Researcher: The target is the archaeal proteasome lid subunit RPN8/RPN11, containing a Jab1/MPN domain.

Target sequence: MNKNIEIEKGTLEFILEIGKSAYPKEMVGLLTTKDKVISDVILVPGTFTSEVNAIMRLDMLPVGMNVIGSVHSHPSGNTRPSEADKQMFSKNGKIHIITGSPFKWGDWSFYDKQAKEISLKVVEGDEDDTWSEEIKWLKENIEE

Starting minibinder sequence: GEEEERREMQYALRALLEALEKGIMSPRYVKRYVMSVRVGLANPEYRLKIFRGLYEDAIEELRKQ

Predicted structure:
């Protein structure tokens, strides 16, 4: 098997940006794929760190959302998983990312379900700075 | 209840839109938080907690300015 899960460069840049912005608080998100490429992050409140497993068990609940794993940050800069992280990884998801201070390019580690460090190929993605379906939805769903 | 959930969702959506319009949160950030609102809509068990958390995050960003 030479099965490589890929990640869009822009998604990885965004993960680092969120980690930096949240510092010294942890950021937490869910990784989603399009055509086996990690292309988006669902941002959830930081208080969901202990509830990530429950959300991932429901990963097919939102239509069109393909959650493959999780991302969170370690403000310490140590991107190794804690024992609690290893337990979370083992229960749900296939791929997990830990990013850490100072959140520069390369300040991350990728892990599989067994908390073994893995590599992901970084690829270019689509344009990510225009109006999106989600912004249109937001505007259309505000009640007057 | 259902009415409370609808109200909390509206608070979150309005705060996100305000942050977007003021340039405090980029479209990129707002997009991903809206995805979380949709997760809340699909998940009755977590819905209220998600909406409240998103509102608090957005308000915190608005208050930094």
């Amino acid at each position: 098997m030479n099965k490589n899960i890929e990640i869009e460069k822009g998604t990885l840049e965004f993960i680092l940006e969120i980690g930096k912005s949240a510092y010294p608080k942890e950021m937490v998100g869910l990784l989603t794929t399009k055509d086996k490429v990690i292309s988006d992050v669902i941002l959830v409140p930081g208080t969901f760190t202990s509830e990530v497993n429950a959300i991932m068990r429901l990963d097919m609940l939102p239509v069109g959302m393909n959650v493959i794993g999780s991302v969170h940050s370690h403000p310490s800069g140590n991107t190794r998983p804690s024992e609690a992280d290893k337990q979370m990884f083992s229960k749900n998801g296939k791929i997990h990312i830990i990013t850490g201070s100072p959140f520069k390019w390369g300040d991350w580690s990728f892990y599989d379900k067994q908390a073994k460090e893995i590599s992901l190929k970084v690829v270019e993605g689509d344009e990510d700075d225009t109006w999106s379906e989600e912004i249109k939805w937001l505007k259309e769903n505000i009640e007057e | 209840g259902e009415e409370e959930e609808r109200r909390e969702m509206q608070y979150a959506l309005r705060a996100l839109l305000e942050a977007l319009e003021k340039g405090i949160m980029s479209p990129r950030y707002v997009k991903r938080y809206v995805m979380s609102v949709r997760v809340g809509l699909a998940n009755p068990e977590y819905r209220l907690k998600i909406f409240r958390g998103l509102y608090e995050d957005a308000i915190e960003e608005l208050r930094k300015q």

Modeller: All structures and effects on binding here are computed, not measured.

Researcher: What happens with histidine in place of Arg28, in the binder's second helix, and valine in place of Leu54, in its third?

Modeller: The pair is predicted to stabilize the complex and becomes the baseline. Arg28 touches the target's Gly10, Phe14 and Asp128, whereas histidine rests against target Trp131. The shorter Val54 only grazes target Pro45, and binder Leu16 gains contact with target Leu138. Neither mutation can take the credit alone.

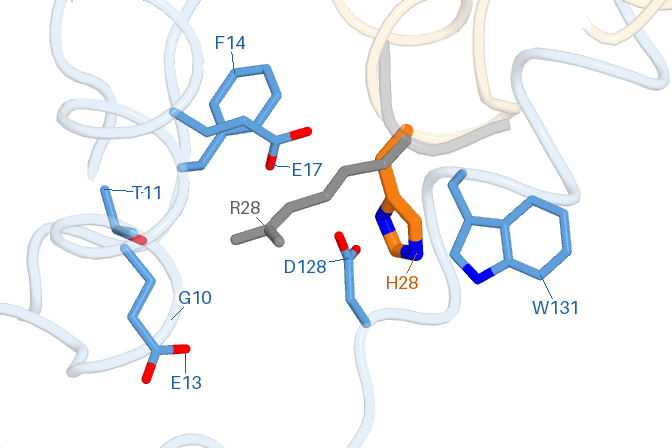
Histidine (orange) in place of Arg28 (gray), with target residues including Phe14, Asp128 and Trp131 in blue. The close-ups each come from a single predicted structure, whose polar contacts are dashed; the text counts only contacts that most of the models share.

Researcher: And arginine back in place of His28, with aspartate in place of Gly53 in the third helix?

Modeller: That variant comes out behind in the prediction. Arginine trades target Trp131 for Phe14, and binder Pro27 also leaves that tryptophan. Position 53 hardly reaches the target either way. Losing the Trp131 packing may be the cost, though the aspartate could contribute.

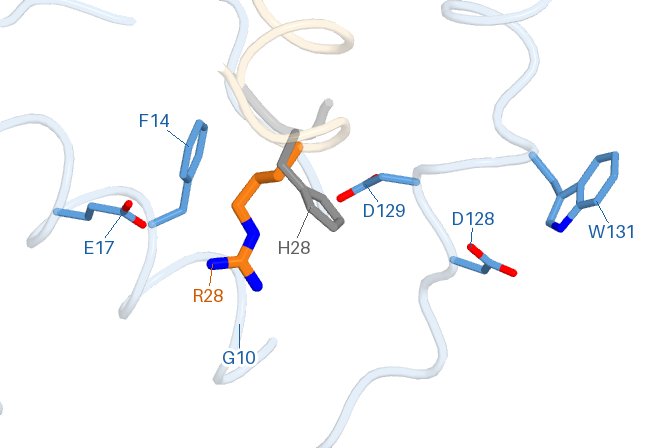
Arginine in place of His28, with target Phe14, Asp128 and Trp131.

Researcher: What about lysine in place of Arg14 in the first helix, plus glutamate in place of Leu48 in the third?

Modeller: Predicted binding is about the same, so the baseline stays. Lysine keeps the contact with target Ile142 but loses arginine's hydrogen bond to the Glu143 backbone and salt bridge to Glu144, suggesting both are dispensable. Neither residue at binder position 48 has a steady partner.

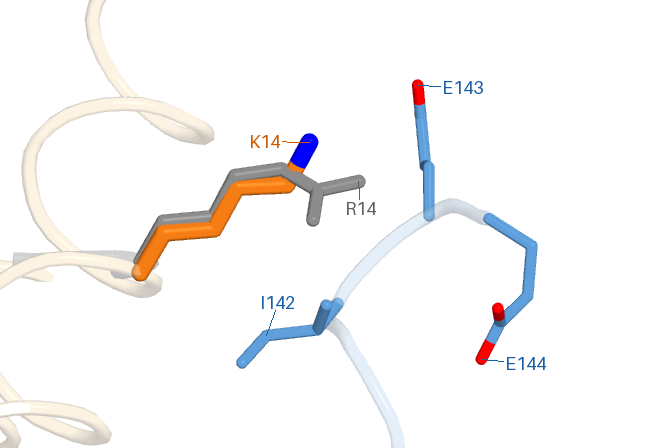
Lysine in place of Arg14, with target Ile142, Glu143 and Glu144.

Researcher: Methionine in place of Pro27 and tryptophan in place of Val37, both in the second helix?

Modeller: Together they are predicted to destabilize the complex severely. In the baseline, Pro27 lies against target Trp131 and Val37 against target Trp137. The variant cannot be placed reliably, so its contacts are unknown. A bulky ring may not fit where valine does, or proline may matter at the helix's start.

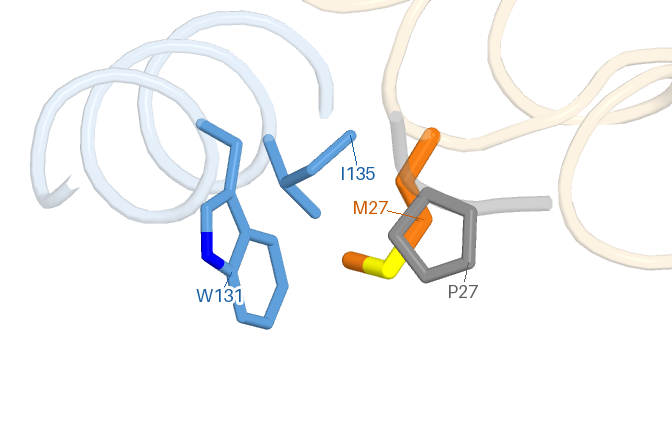
Methionine in place of Pro27, laid onto the baseline's pose, with target Trp131 and Ile135.

Researcher: How does arginine in place of His28 fare alongside aspartate in place of Tyr46, in the third helix?

Modeller: It falls far behind in the prediction. His28 packs against target Trp131, and Tyr46 against target Phe48, Glu51 and Ala54; neither replacement holds a steady contact. Aspartate may suit that partly greasy, partly acidic patch poorly, but the two effects cannot be separated.

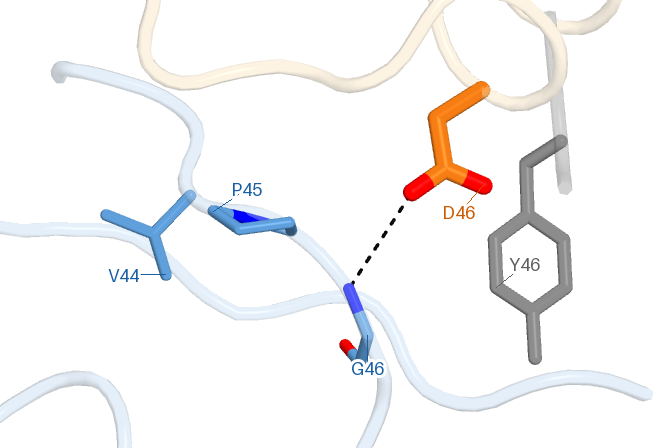
Aspartate in place of Tyr46, with the old binder laid onto the new pose beside target Val44, Pro45 and Gly46.

Researcher: Suppose the second helix has glutamate in place of Arg38 and glycine in place of Ala42.

Modeller: Binding is predicted to weaken greatly. Arg38 forms a salt bridge with target Glu134 and leans on Trp137, while Ala42 touches target Met60 and Pro62. No dependable arrangement emerges for the variant. Plausibly, glutamate repels Glu134, glycine loosens the helix, or both.

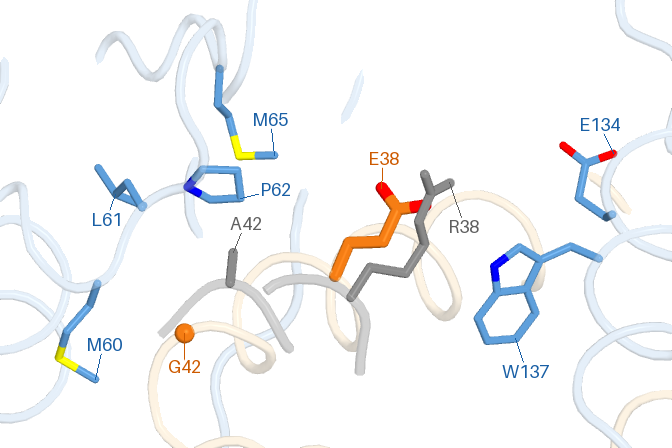
Glutamate in place of Arg38 and glycine in place of Ala42, with target Met60, Pro62, Glu134 and Trp137.

Researcher: What does methionine in place of Leu13 do in the first helix?

Modeller: The prediction barely moves, and leucine stays. Both side chains nestle among the target's Trp137, Leu138, Asn141 and Ile142, although binder Leu16 loses its contact with Leu138. The site seems to accept either of these similarly sized hydrophobic residues.

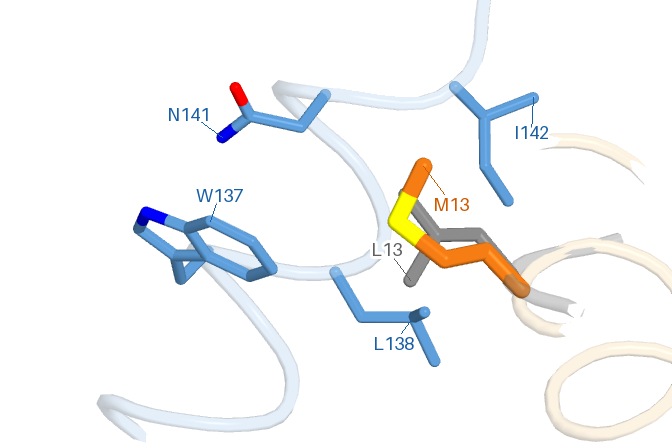
Methionine in place of Leu13, with target Trp137, Leu138, Asn141 and Ile142.

Researcher: And methionine in place of Gln10 in the first helix, with arginine in place of Ser36 in the second?

Modeller: This is predicted to destabilize the complex strongly. Methionine still touches target Ile142 and Glu143 but loses glutamine's hydrogen bonds to the Asn141 and Glu143 backbone. Arginine gives up serine's bond to the target's Leu43 backbone, reaching Phe14 and Glu17 instead, and the binder shifts. The new salt bridge to Glu17 apparently cannot offset these losses.

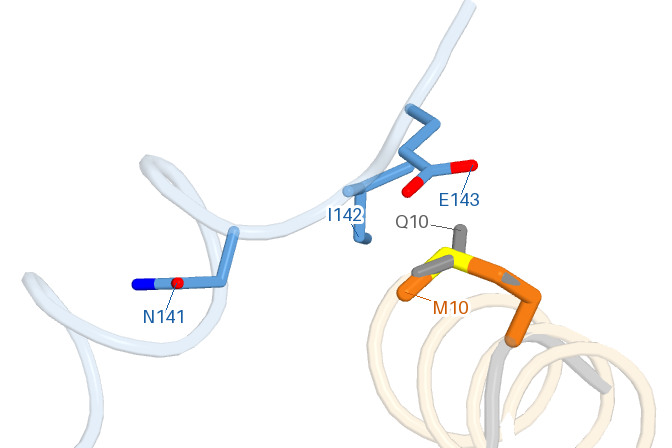
Methionine in place of Gln10, with the old binder laid onto the new pose beside target Asn141, Ile142 and Glu143.

Researcher: Leucine in place of Lys31, in the second helix?

Modeller: That mutation is predicted to weaken binding. Lysine's hydrocarbon stem lies along target Trp131 and Glu134, and it also makes a salt bridge to Asp40 and a hydrogen bond to Thr130. Leucine keeps much of the packing but neither polar link, and binder Val34 loses touch with Glu134. This acidic neighbourhood probably favors a positive charge.

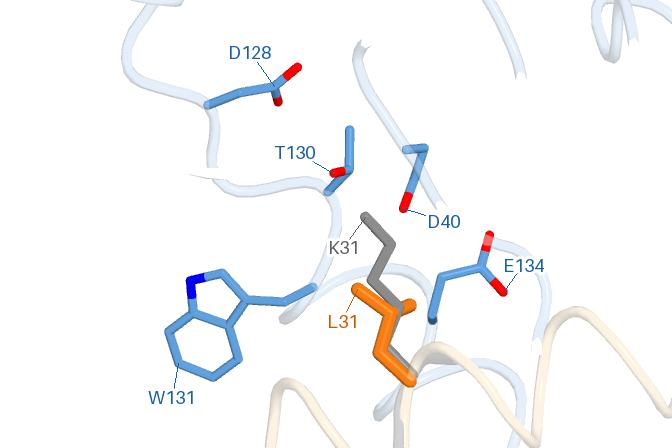
Leucine in place of Lys31, with target Asp40, Thr130, Trp131 and Glu134.

Researcher: What comes of proline in place of Arg14 together with leucine in place of Tyr46?

Modeller: The variant comes out far behind in the prediction. Arg14 normally holds the target's tail, from Ile142 to Glu144, and Tyr46 covers the patch around target Phe48; the new placement is too uncertain to read. Proline disrupts helical hydrogen bonding, making it a reasonable suspect, though leucine may share the blame.

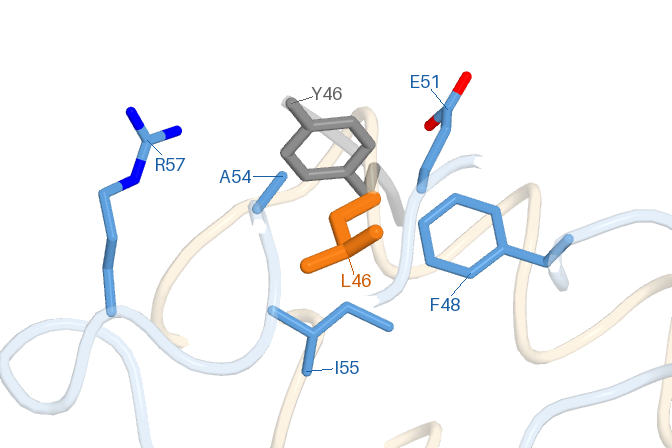
Leucine in place of Tyr46, laid onto the baseline's pose, with target Phe48, Glu51 and Ala54.

Researcher: Take two neighbours in the second helix: lysine in place of Met35 and isoleucine in place of Ser36.

Modeller: They are predicted to weaken binding sharply. Met35 sits against target Asp40, Ile42 and Met65, whereas lysine meets Glu134. Isoleucine touches target Phe14, but serine's hydrogen bond to the Leu43 backbone is gone. The binder shifts, as it does with arginine at position 36, hinting that larger side chains fit poorly there.

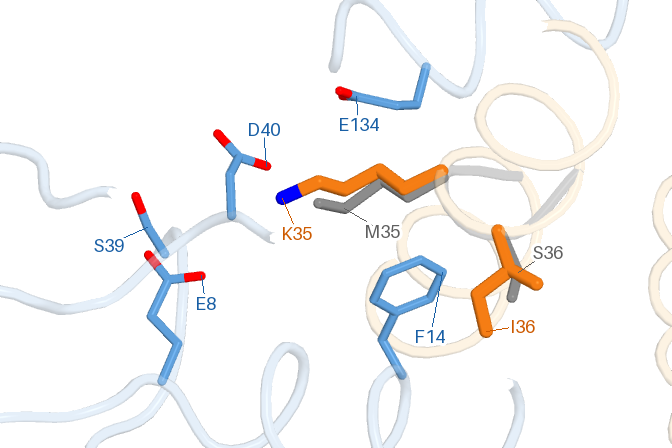
Lysine in place of Met35 and isoleucine in place of Ser36, with the old binder laid onto the new pose beside target Phe14, Asp40 and Glu134.

Researcher: Aspartate in place of Glu21, in the first helix?

Modeller: It comes out level in the prediction and is not kept. Neither acid makes lasting contact with the target, so shortening the side chain presumably matters little.

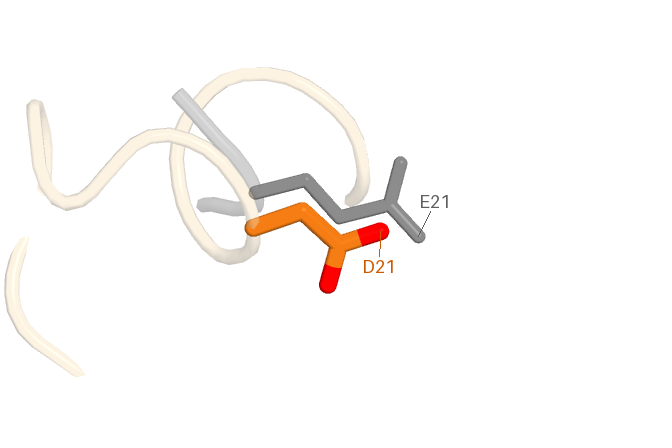
Aspartate in place of Glu21, with no target residue near enough to show.

Researcher: How about asparagine in place of Arg6, early in that helix?

Modeller: Predicted stability is essentially unchanged, and arginine remains. Its packing and salt bridge with target Glu143 give way to a hydrogen bond with the same residue, which seems an adequate substitute.

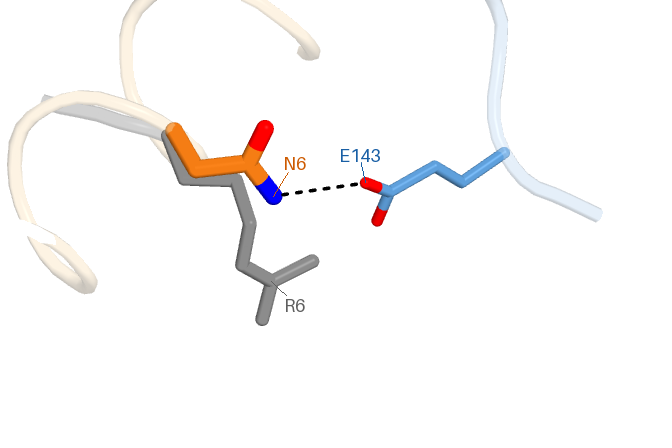
Asparagine in place of Arg6, with target Glu143.

Researcher: And serine in place of Arg32, in the second helix?

Modeller: This mutation is predicted to strengthen binding greatly, and it joins the baseline. Arginine's salt bridge to target Asp40 disappears, but serine keeps the contacts with Phe14 and Leu43, including a backbone-to-backbone hydrogen bond with the latter, and adds a bond to the Val41 backbone. Nearby, binder Ser26, His28 and Tyr29 gain contacts with target Glu17, Phe14 and Ser21, respectively. The small side chain probably lets the helix settle more snugly against the target's strand.

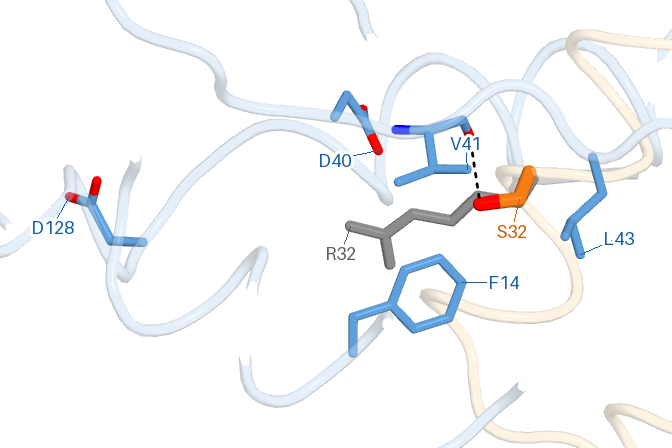
Serine in place of Arg32, with target Phe14, Asp40, Val41 and Leu43.

Researcher: What does lysine in place of Met35 do by itself?

Modeller: It makes no appreciable difference to predicted binding, so methionine stays. Lysine preserves the packing with target Ile42, Met65 and Glu134 and forms a salt bridge with Asp40, while binder Lys31 loses its bond to target Thr130. This points toward isoleucine as the trouble in the earlier pair, although that variant lacks Ser32.

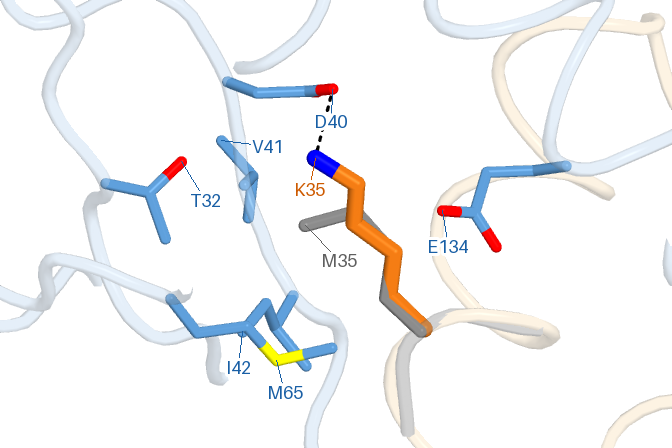
Lysine in place of Met35, with target Asp40, Ile42, Met65 and Glu134.

Researcher: Glutamine in place of Glu56, in the third helix?

Modeller: The prediction is a near tie, and the baseline holds. Glutamate only brushes target Thr47, and glutamine has no steady partner. Binder Lys31 again loses its bond to target Thr130 without evident cost.

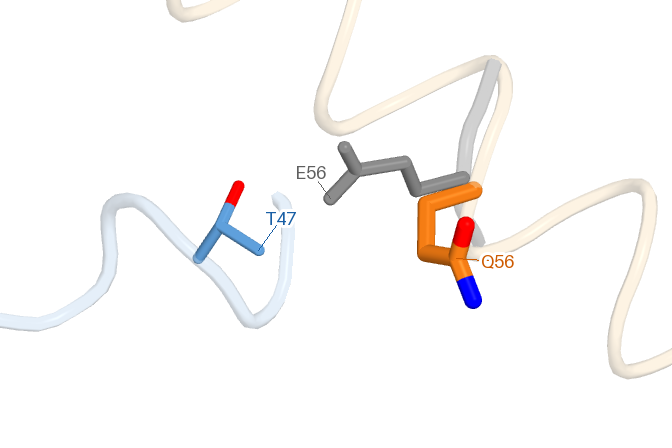
Glutamine in place of Glu56, with target Thr47.

Researcher: What about phenylalanine in place of Tyr29, in the second helix?

Modeller: The complex is predicted to be about as stable, and tyrosine is retained. Removing the hydroxyl costs a hydrogen bond to target Ser21, but the ring still touches Ile18, Ser21 and Leu43 and adds Phe14 and Glu17. Binder Ser26 and Lys64 also lose hydrogen bonds, so extra packing may be balancing the polar losses.

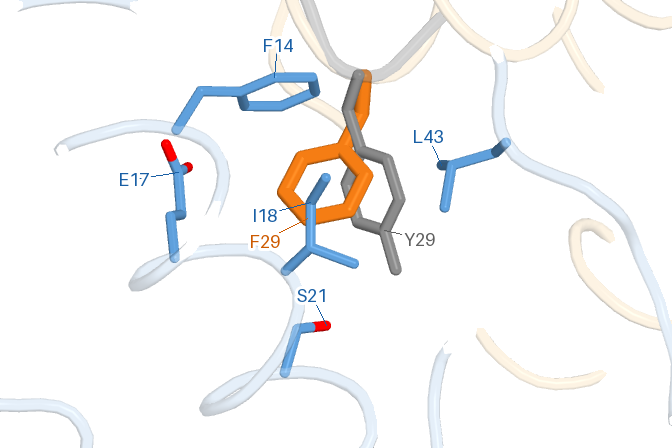
Phenylalanine in place of Tyr29, with target Phe14, Glu17, Ile18, Ser21 and Leu43.

Researcher: And histidine in place of Tyr46 with alanine in place of Asp57, both in the third helix?

Modeller: The pair comes out neither ahead nor behind in the prediction and is not adopted. Tyrosine rests on target Phe48, Ala54 and Leu58, while histidine merely skims Glu51 and Ala54. Alanine drops aspartate's contacts with target Pro45 and Gly46. Binder Lys49 gains a salt bridge to target Glu51, but the contacts do not fully explain the tolerance.

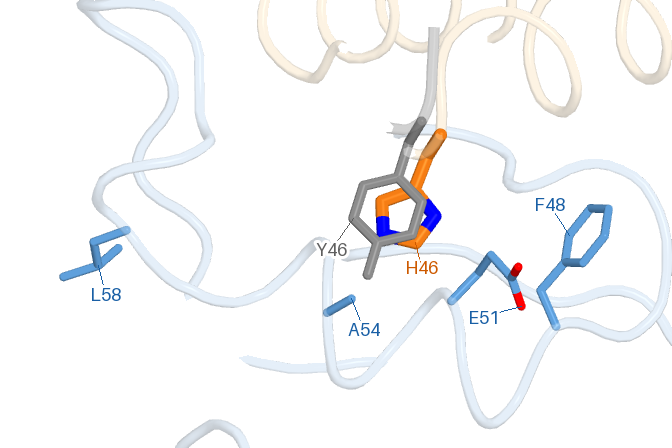
Histidine in place of Tyr46, with target Phe48, Glu51, Ala54 and Leu58.

Researcher: Which design ranks highest overall?

Modeller: The one with histidine in place of Arg28, serine in place of Arg32 and valine in place of Leu54. It comes out far ahead of the start in the prediction, with a confidently modelled interface.

Its sequence: GEEEERREMQYALRALLEALEKGIMSPHYVKSYVMSVRVGLANPEYRLKIFRGVYEDAIEELRKQ

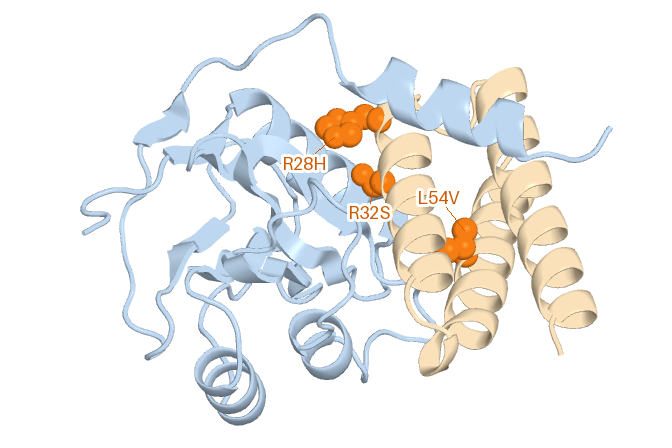
The whole final complex, with the target pale blue, the binder pale orange and side chains that differ from the start as orange spheres.

Researcher: So what does this target want from a binder?

Modeller: The predictions favor a second helix fitted against the target's strand from Asp40 to Leu43, with small hydrogen-bonding side chains at binder positions 32 and 36. Ser32 has the clearest support; the case for Ser36 rests on paired mutations. They also favor a positive charge at binder position 31, facing target Asp40, and possibly at 38, facing target Glu134.

Hydrophobic binder residues Leu13, Leu17, Val34 and Val37 cover the target helix around Trp137 and Leu138. Binder Pro27 and His28 meet target Trp131, and binder Gln10 bonds to the backbone of the target's tail. There is latitude in the binder for leucine or methionine at 13, tyrosine or phenylalanine at 29, and methionine or lysine at 35, while the mutations at 6, 21, 48 and 56 change little.

The predictions argue against arginine at 32 and leucine at 31. More tentatively, since these mutations come in pairs, they discourage bulky residues at 36 and 37, arginine at 28, acids at 38 and 46, and helix-loosening proline at 14 or glycine at 42.